Side-chain preferences of a minibinder against Mediator subunit 31

The target is Mediator of RNA polymerase II transcription subunit 31 from Apansporoblastina, or possibly one domain of it: MSDQSSQFEKDLEFIQLLCNPDYIRWLFNKNYFANKAFVEYLNYLKYFKDKKYKLFLLYPQSIKILDILCEENIEEKLIKEEFYNELKETQILLWRNRMTN

The starting design is a minibinder of 93 residues: SEEERKRALRIASEAKVRELQEALERFRAQGGNYSKDEVAAAKQDVVAAMKEIMRALLAGDDDDSSSDLDKELKDLYAQLRDLHLGFMALLNN

Folding the sequences together gives this model.
């Protein structure tokens, strides 16, 4: 059953939220990364790498974050507060670079 | 027709982009005294306009063709994306 436009809009909204480290922490605290269906959904979202869909991303770095979140040992990284601090610092730098150029 | 819909959307989107650009400039001129509720409302208008263009570009056949209309819609989408970032900067200030 194709609900593709509605599902695409939900996918787009979700992948953009992954740029927020507090949202990632929330997902981890709710045990989403231990859920196989959720991990499969993250891998499914890699279709945003296709040029046709990539153009709609507000934050192109969402794709890099998605790849990090799909790594096999990600739960070990998500325990560490340093992970979220590093993501936050990276977002600030990328945002500043976009504003200046 | 789909092409007629896209032409109408281009015209509406151009007007909306112009309106939102002017709003962003007005907010910036207020030196931080702008209403965050009003900025958030303008951001929602940007999001709505982006969604309309997105739906139009995805609804057509996958014609990666260089139709001028598709190129104009993609350019307007990019302008709306920049406006979104501009309003977000005001909300995070």
């Amino acid at each position: 059953m194709s609900d593709q436009s509605s599902q695409f809009e939900k996918d787009l909204e979700f992948i953009q939220l992954l740029c927020n480290p507090d949202y990632i922490r929330w997902l981890f605290n709710k045990n989403y990364f231990a859920n196989k269906a959720f991990v499969e959904y993250l891998n499914y979202l890699k279709y945003f790498k296709d040029k046709k869909y990539k153009l709609f991303l507000l934050y192109p770095q969402s794709i890099k974050i998605l790849d990090i979140l799909c790594e096999e040992n990600i739960e070990e990284k998500l325990i560490k507060e340093e992970f979220y601090n590093e993501l936050k610092e990276t977002q600030i730098l990328l945002w500043r670079n976009r504003m200046t150029n | 027709s789909e092409e007629e819909r896209k032409r109408a959307l281009r015209i509406a989107s151009e007007a909306k982009v112009r309106e939102l650009q002017e709003a962003l400039e007005r907010f910036r001129a207020q030196g931080g005294n702008y209403s965050k509720d009003e900025v958030a409302a303008a951001k929602q208008d940007v999001v709505a306009a982006m969604k309309e263009i997105m739906r139009a570009l995805l609804a057509g056949d996958d014609d990666d063709s260089s139709s001028d209309l598709d190129k104009e819609l993609k350019d307007l989408y990019a302008q709306l994306r920049d406006l979104h970032l501009g309003f977000m900067a005001l909300l995070n200030n």

The site on the target comprises the helical residues S5, F8, E9, L12, K52, Y53, L55, F56, W95, R98 and M99, together with the loop residues L57, L58 and Y59. The binder meets it with its second helix, which faces target F8, E9 and F56, the loop that follows, and its third helix, which runs from target L55 towards W95 and M99.

All structures and binding outcomes described here are computed predictions, not measurements. Every mutation is made in the binder, and each variant is compared with the template, the best design up to that point.

1. Upon R55Y, the complex with the target is predicted to form less readily. In the template, R55 of the second helix makes a salt bridge with target E9. The tyrosine variant has no reliably modelled binding arrangement, so its contacts cannot be described. Loss of the positive charge facing E9 is a plausible cause, and arginine is retained.

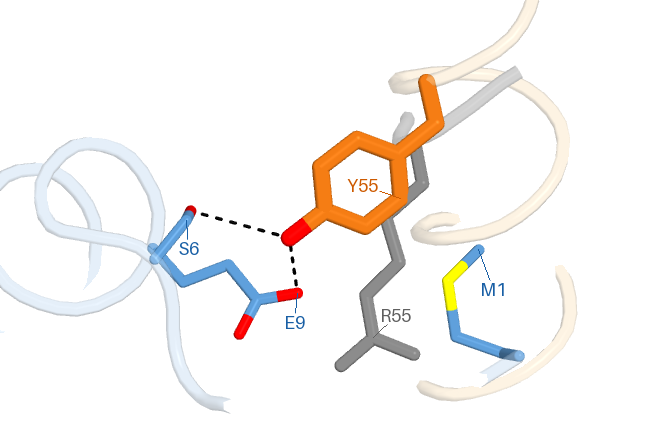
Binder mutation R55Y near target M1, S6 and E9, with the old side chain in gray, the new one in orange and target residues in blue. Dashes in these pictures mark polar contacts in a single prediction; the discussion ignores those that don't recur across predictions.

2. Should D62W be made, recognition of the target is expected to continue essentially unaltered. The loop residue D62 lies against target K52 and pairs with its charge. Tryptophan gives up the salt bridge, but forms a backbone hydrogen bond with K52 and rests on both K52 and L55. The new contacts may offset the old one, or the position may matter little. The template keeps D62.

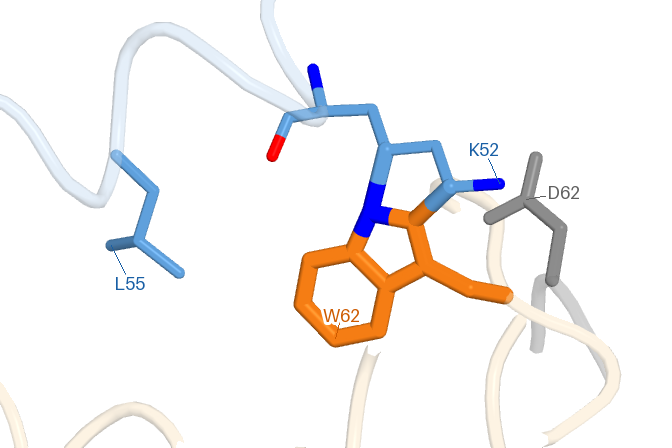
Binder mutation D62W with target K52 and L55.

3. Variant M54W is predicted to be affinity-lowering. Methionine and tryptophan at this second-helix position touch the same target residues, F8, E9 and F56. The variant even adds a salt bridge from binder K51 to target E9 and a contact between binder L58 and target K52, so the contacts do not explain the decline. A broad, rigid ring may fit less comfortably than a flexible chain, and the mutation is not kept.

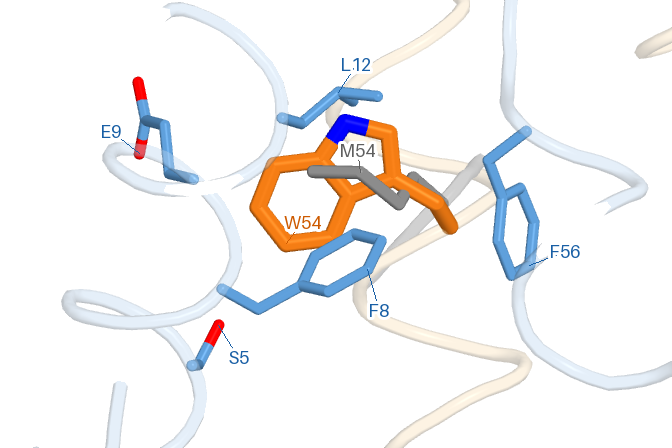
Binder mutation M54W among target S5, F8, E9, L12 and F56.

4. With L85Y, the modelled complex forms more readily. L85, in the third helix, lies against target L58, Y59 and R98. Tyrosine keeps the R98 contact and, in this model, exchanges the other two for a hydrogen bond to the backbone of target L58. Loops often leave backbone groups free to accept a partner, and a hydroxyl held out on a rigid ring seems well suited to reach one. L85Y enters the template.

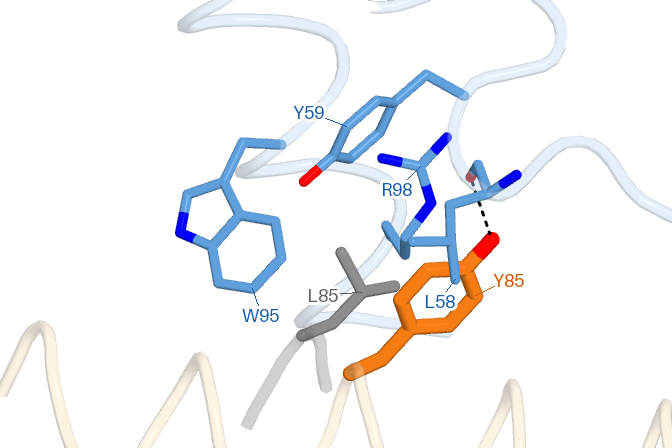
Binder mutation L85Y with target L58, Y59, W95 and R98.

5. If K6M is introduced, predicted recognition stays about the same. Position 6 belongs to the first helix, and neither lysine nor methionine makes a persistent contact with the target. Removing a charge away from the interface apparently has little effect, and K6 remains.

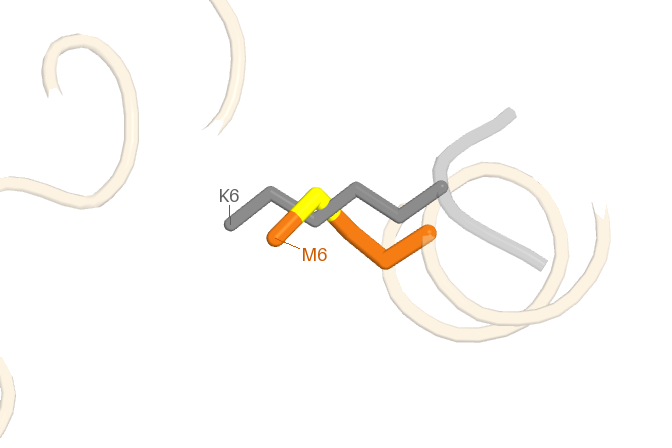
Binder mutation K6M, with no target residue close enough to be drawn.

6. Variant M88E is computed to be affinity-enhancing. M88, in the third helix, rests against target W95. Glutamate preserves this contact and adds a hydrogen bond to target Y59, whose hydroxyl is a natural partner for a carboxylate. A negative charge may also suit a region that includes target R98, although no salt bridge is modelled. M88E is carried forward alongside L85Y.

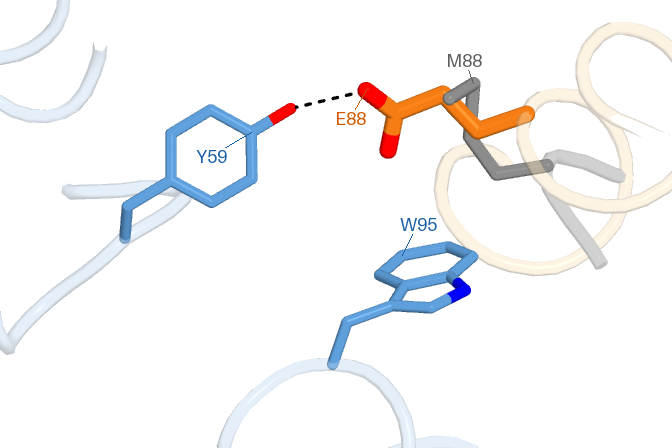
Binder mutation M88E with target Y59 and W95.

7. Upon L57A, the complex is predicted to form far less readily. Binder L57, in the second helix, sits against the ring of target F56. Alanine still touches that ring, but a methyl group covers much less of it than a branched hydrocarbon chain does. The large penalty probably reflects lost hydrophobic burial, even though the contact partner is unchanged. Leucine stays.

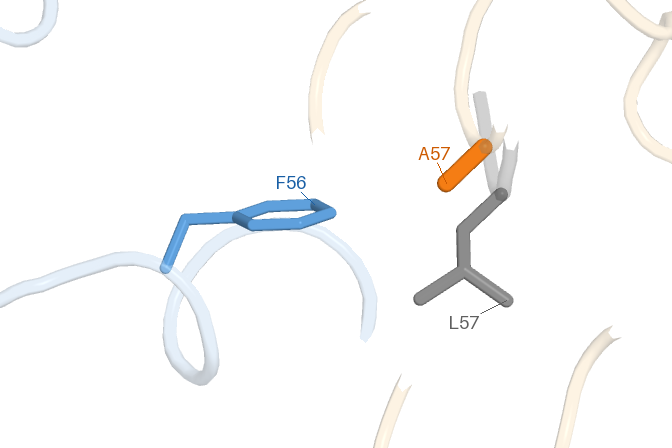
Binder mutation L57A beside target F56.

8. Should D62E be made, recognition is expected to remain much as it is. Glutamate keeps the negative charge in the binder loop but is one methylene longer, and it merely lies against target K52 where aspartate forms a salt bridge. This suggests that the ion pair contributes little, as is common for charges exposed to water. The template is unchanged.

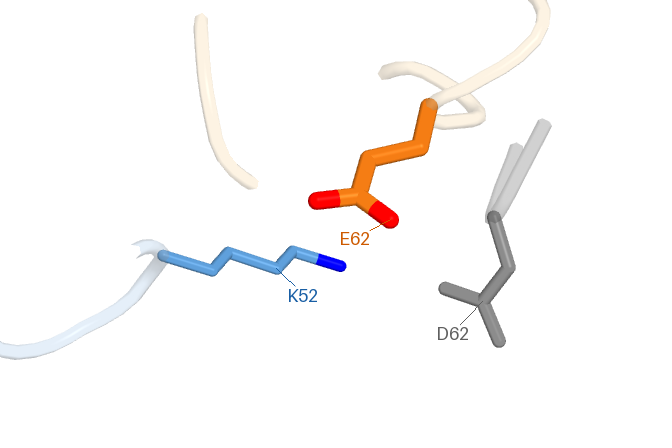
Binder mutation D62E beside target K52.

9. The reversion Y85L is predicted to lower affinity. In the present template, Y85 contacts target L58 and R98 and donates a hydrogen bond to the L58 backbone. Leucine keeps both packing partners but cannot make the bond. The result agrees with variant 4, now with E88 present, and points to the hydrogen bond as the likely advantage of tyrosine, which is retained.

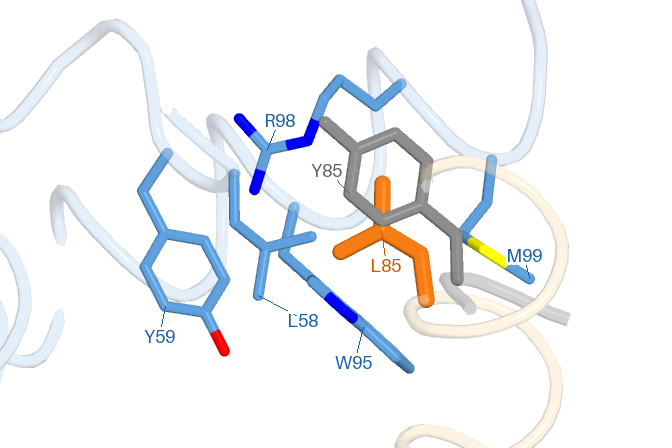
Binder mutation Y85L with target L58, Y59, W95, R98 and M99.

10. Following R7E, the modelled complex forms about as readily as before. The mutation reverses a charge in the first helix, where neither side chain has a lasting target partner. Elsewhere, binder A89 loses its contact with target W95 at no evident cost, which suggests that this contact is marginal. R7 is left in place.

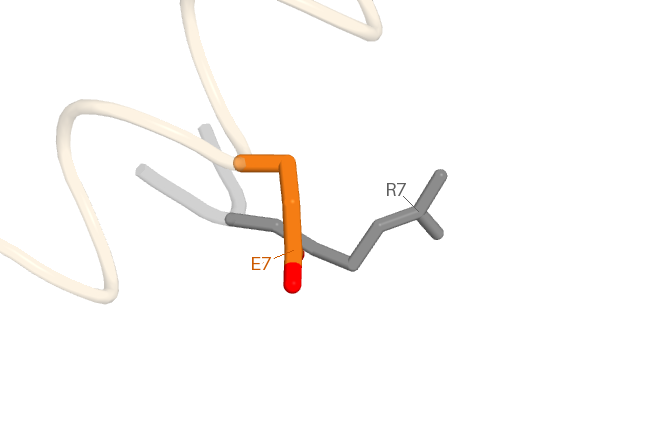
Binder mutation R7E, with no target residue near enough to be shown.

11. If E88R is made, recognition is predicted to deteriorate. Like glutamate, arginine hydrogen-bonds to target Y59 and touches W95, and it also packs against Y59. Binder Y85 gains a hydrogen bond to target R98, while binder A89 loses its W95 contact, a loss that variant 10 tolerates. These contacts offer no clear explanation. A bond to Y59 is evidently not enough, and the longer, positive side chain may be unfavorable in the region of R98. The template keeps E88.

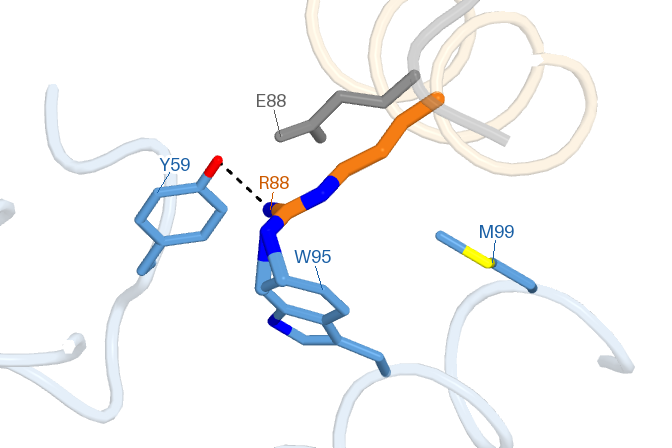
Binder mutation E88R with target Y59, W95 and M99.

12. Variant S65P is expected to be affinity-preserving. Position 65 lies in the loop between the second and third helices and has no regular target contact as either serine or proline. The loop appears to accommodate the more restricted backbone of proline without benefiting from it, and the mutation is not adopted.

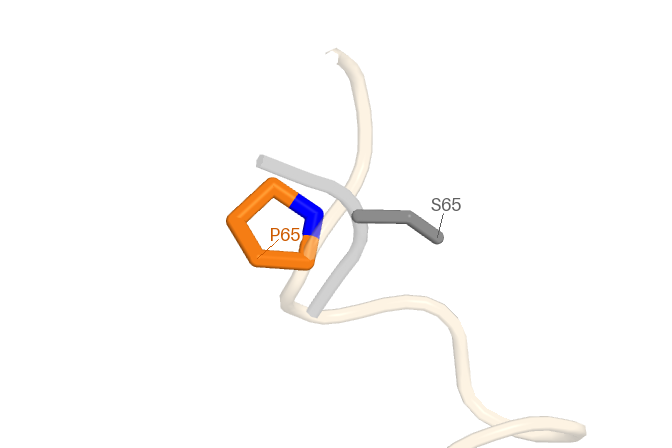
Binder mutation S65P, with no target residue within drawing range.

13. Upon M54R, the complex is predicted to form more readily. Methionine packs against target F8, E9 and F56, whereas arginine forms a salt bridge with E9 and lies along L12 and F56. Binder R55 gives up its own bridge to E9, and binder K51 comes into contact with that residue. The bridge thus moves to a side chain that also covers hydrophobic surface. Arginine probably suits this mixed patch because it joins a flexible aliphatic stem to a positive tip, neither of which the tryptophan of variant 3 offers. M54R joins the template.

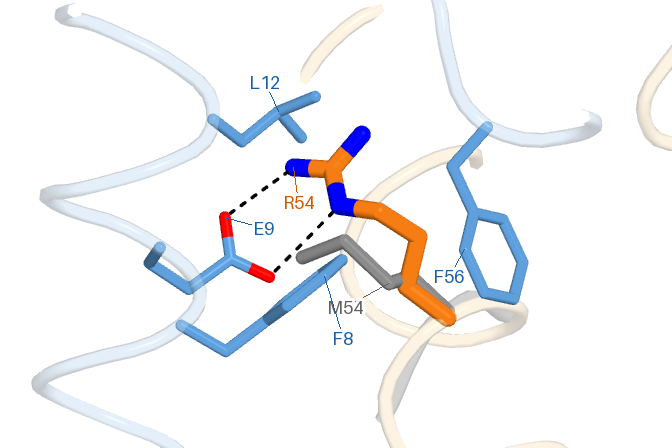
Binder mutation M54R among target F8, E9, L12 and F56.

14. Should D62G be made, predicted recognition is essentially unaltered. Glycine removes the salt bridge with target K52 and leaves this loop position with no consistent target contact. Since tryptophan, glutamate and glycine all perform about as well as aspartate, the simplest reading is that position 62 contributes little. D62 stays in the template.

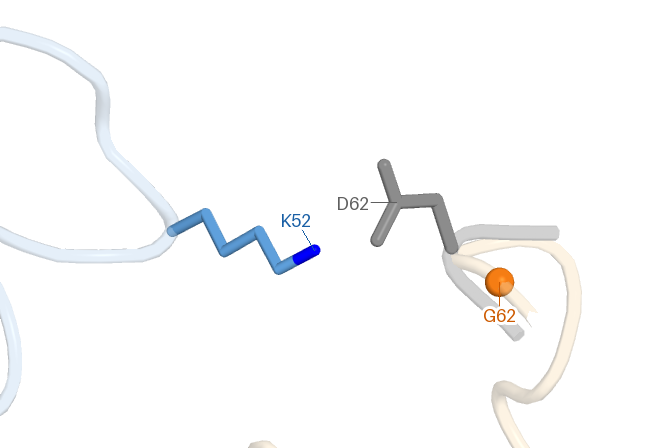
Binder mutation D62G near target K52.

15. Variant L58F is computed to be affinity-lowering. Binder L58, in the second helix, nestles among the rings of target F8, Y53 and F56. Phenylalanine keeps only F8 of these and contacts target Q4 and S5 instead. The bridge between binder D62 and target K52 also disappears, but the variants at position 62 argue against this as the cause. More likely, the ring does not fit the aromatic cluster and is displaced towards polar surface. Leucine is retained.

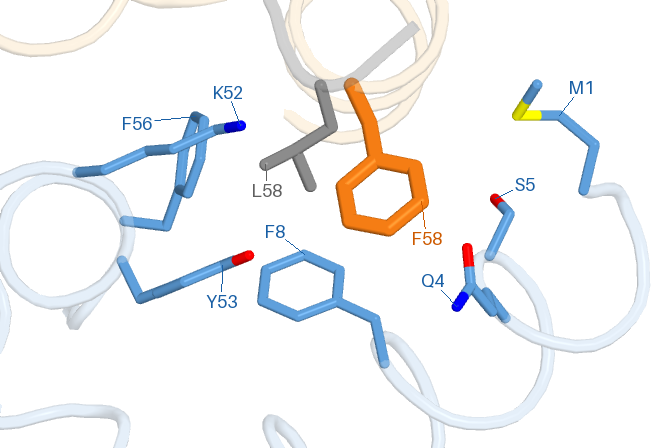
Binder mutation L58F with target Q4, S5, F8, K52, Y53 and F56.

16. With Y85V, the modelled complex forms less readily. Valine touches target W95 and R98, but loses both the packing against target L58 and the hydrogen bond to its backbone. Like leucine, it is shorter than tyrosine and has no hydroxyl, which supports the inference that this position benefits from a polar group able to reach the target loop. Y85 remains.

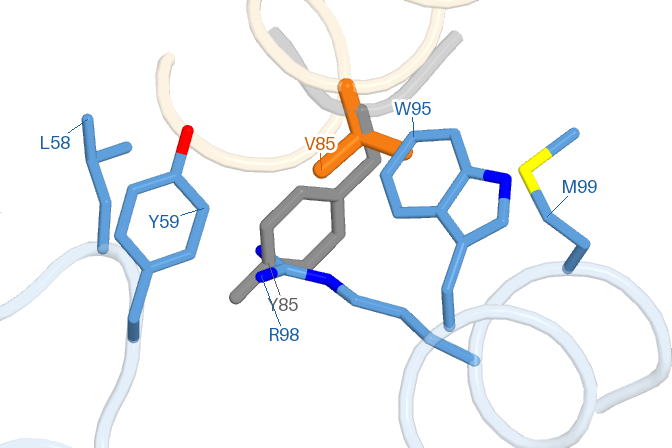
Binder mutation Y85V with target L58, Y59, W95, R98 and M99.

17. If K74W is introduced, recognition is expected to stay about the same. K74, in the third helix, lies against target L55, and tryptophan extends the contact to target F56. The additional hydrophobic surface brings no clear gain, perhaps because binder R54, L57, L58 and Y77 already surround F56. The template keeps K74.

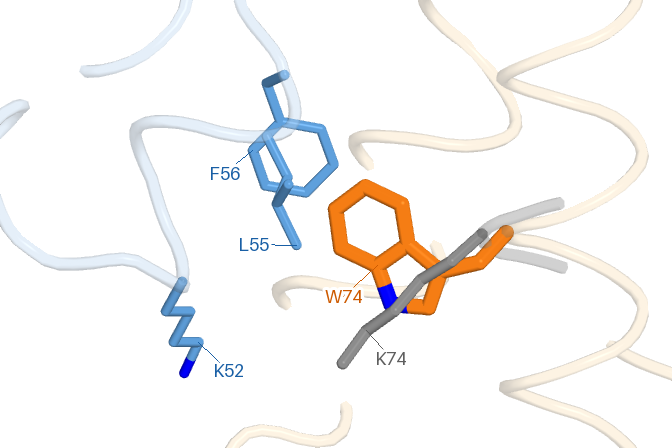
Binder mutation K74W with target K52, L55 and F56.

The best design overall carries M54R/L85Y/M88E. It is predicted to bind far better than the starting design, and its interface is modelled with confidence.

Its sequence is: SEEERKRALRIASEAKVRELQEALERFRAQGGNYSKDEVAAAKQDVVAAMKEIRRALLAGDDDDSSSDLDKELKDLYAQLRDLHYGFEALLNN

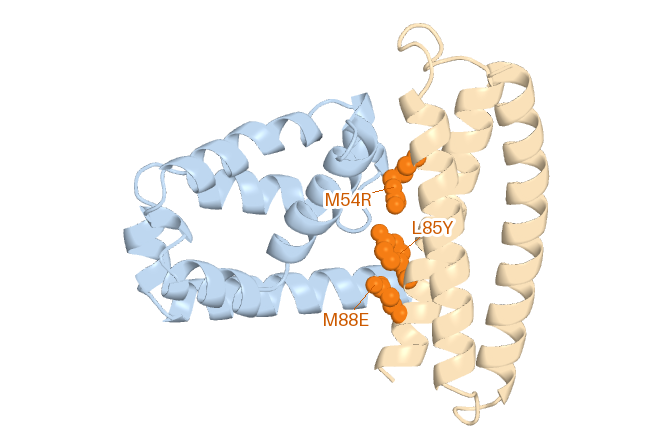
The whole final complex, with the target in pale blue, the binder in pale orange and the side chains that differ from the start as orange spheres.

The predictions favor a binder that covers the target's aromatic cluster of F8, Y53 and F56 with well-fitted aliphatic side chains, here leucines at positions 57 and 58. Shrinking the first to alanine is especially costly, and enlarging the second to phenylalanine is also disfavored. Beside this cluster, target E9 appears to want a positive partner, best supplied among the variants tested by an arginine at position 54 that also packs against the target. Tryptophan at 54 is to be avoided, as is tyrosine at 55 when that position supplies the bridge to E9.

On the third helix, the predictions favor polar groups directed at the target loop: tyrosine at 85, in preference to leucine or valine, for the backbone of L58, and glutamate at 88, in preference to methionine or arginine, for Y59. Binder Y77 and R81 hydrogen-bond to the backbone of target F56 and L55 respectively, and binder M50 and H84 rest on target L58, but the importance of these contacts is untested. Binder positions 6, 7, 62, 65 and 74 tolerate the substitutions tried and offer no predicted gain from them.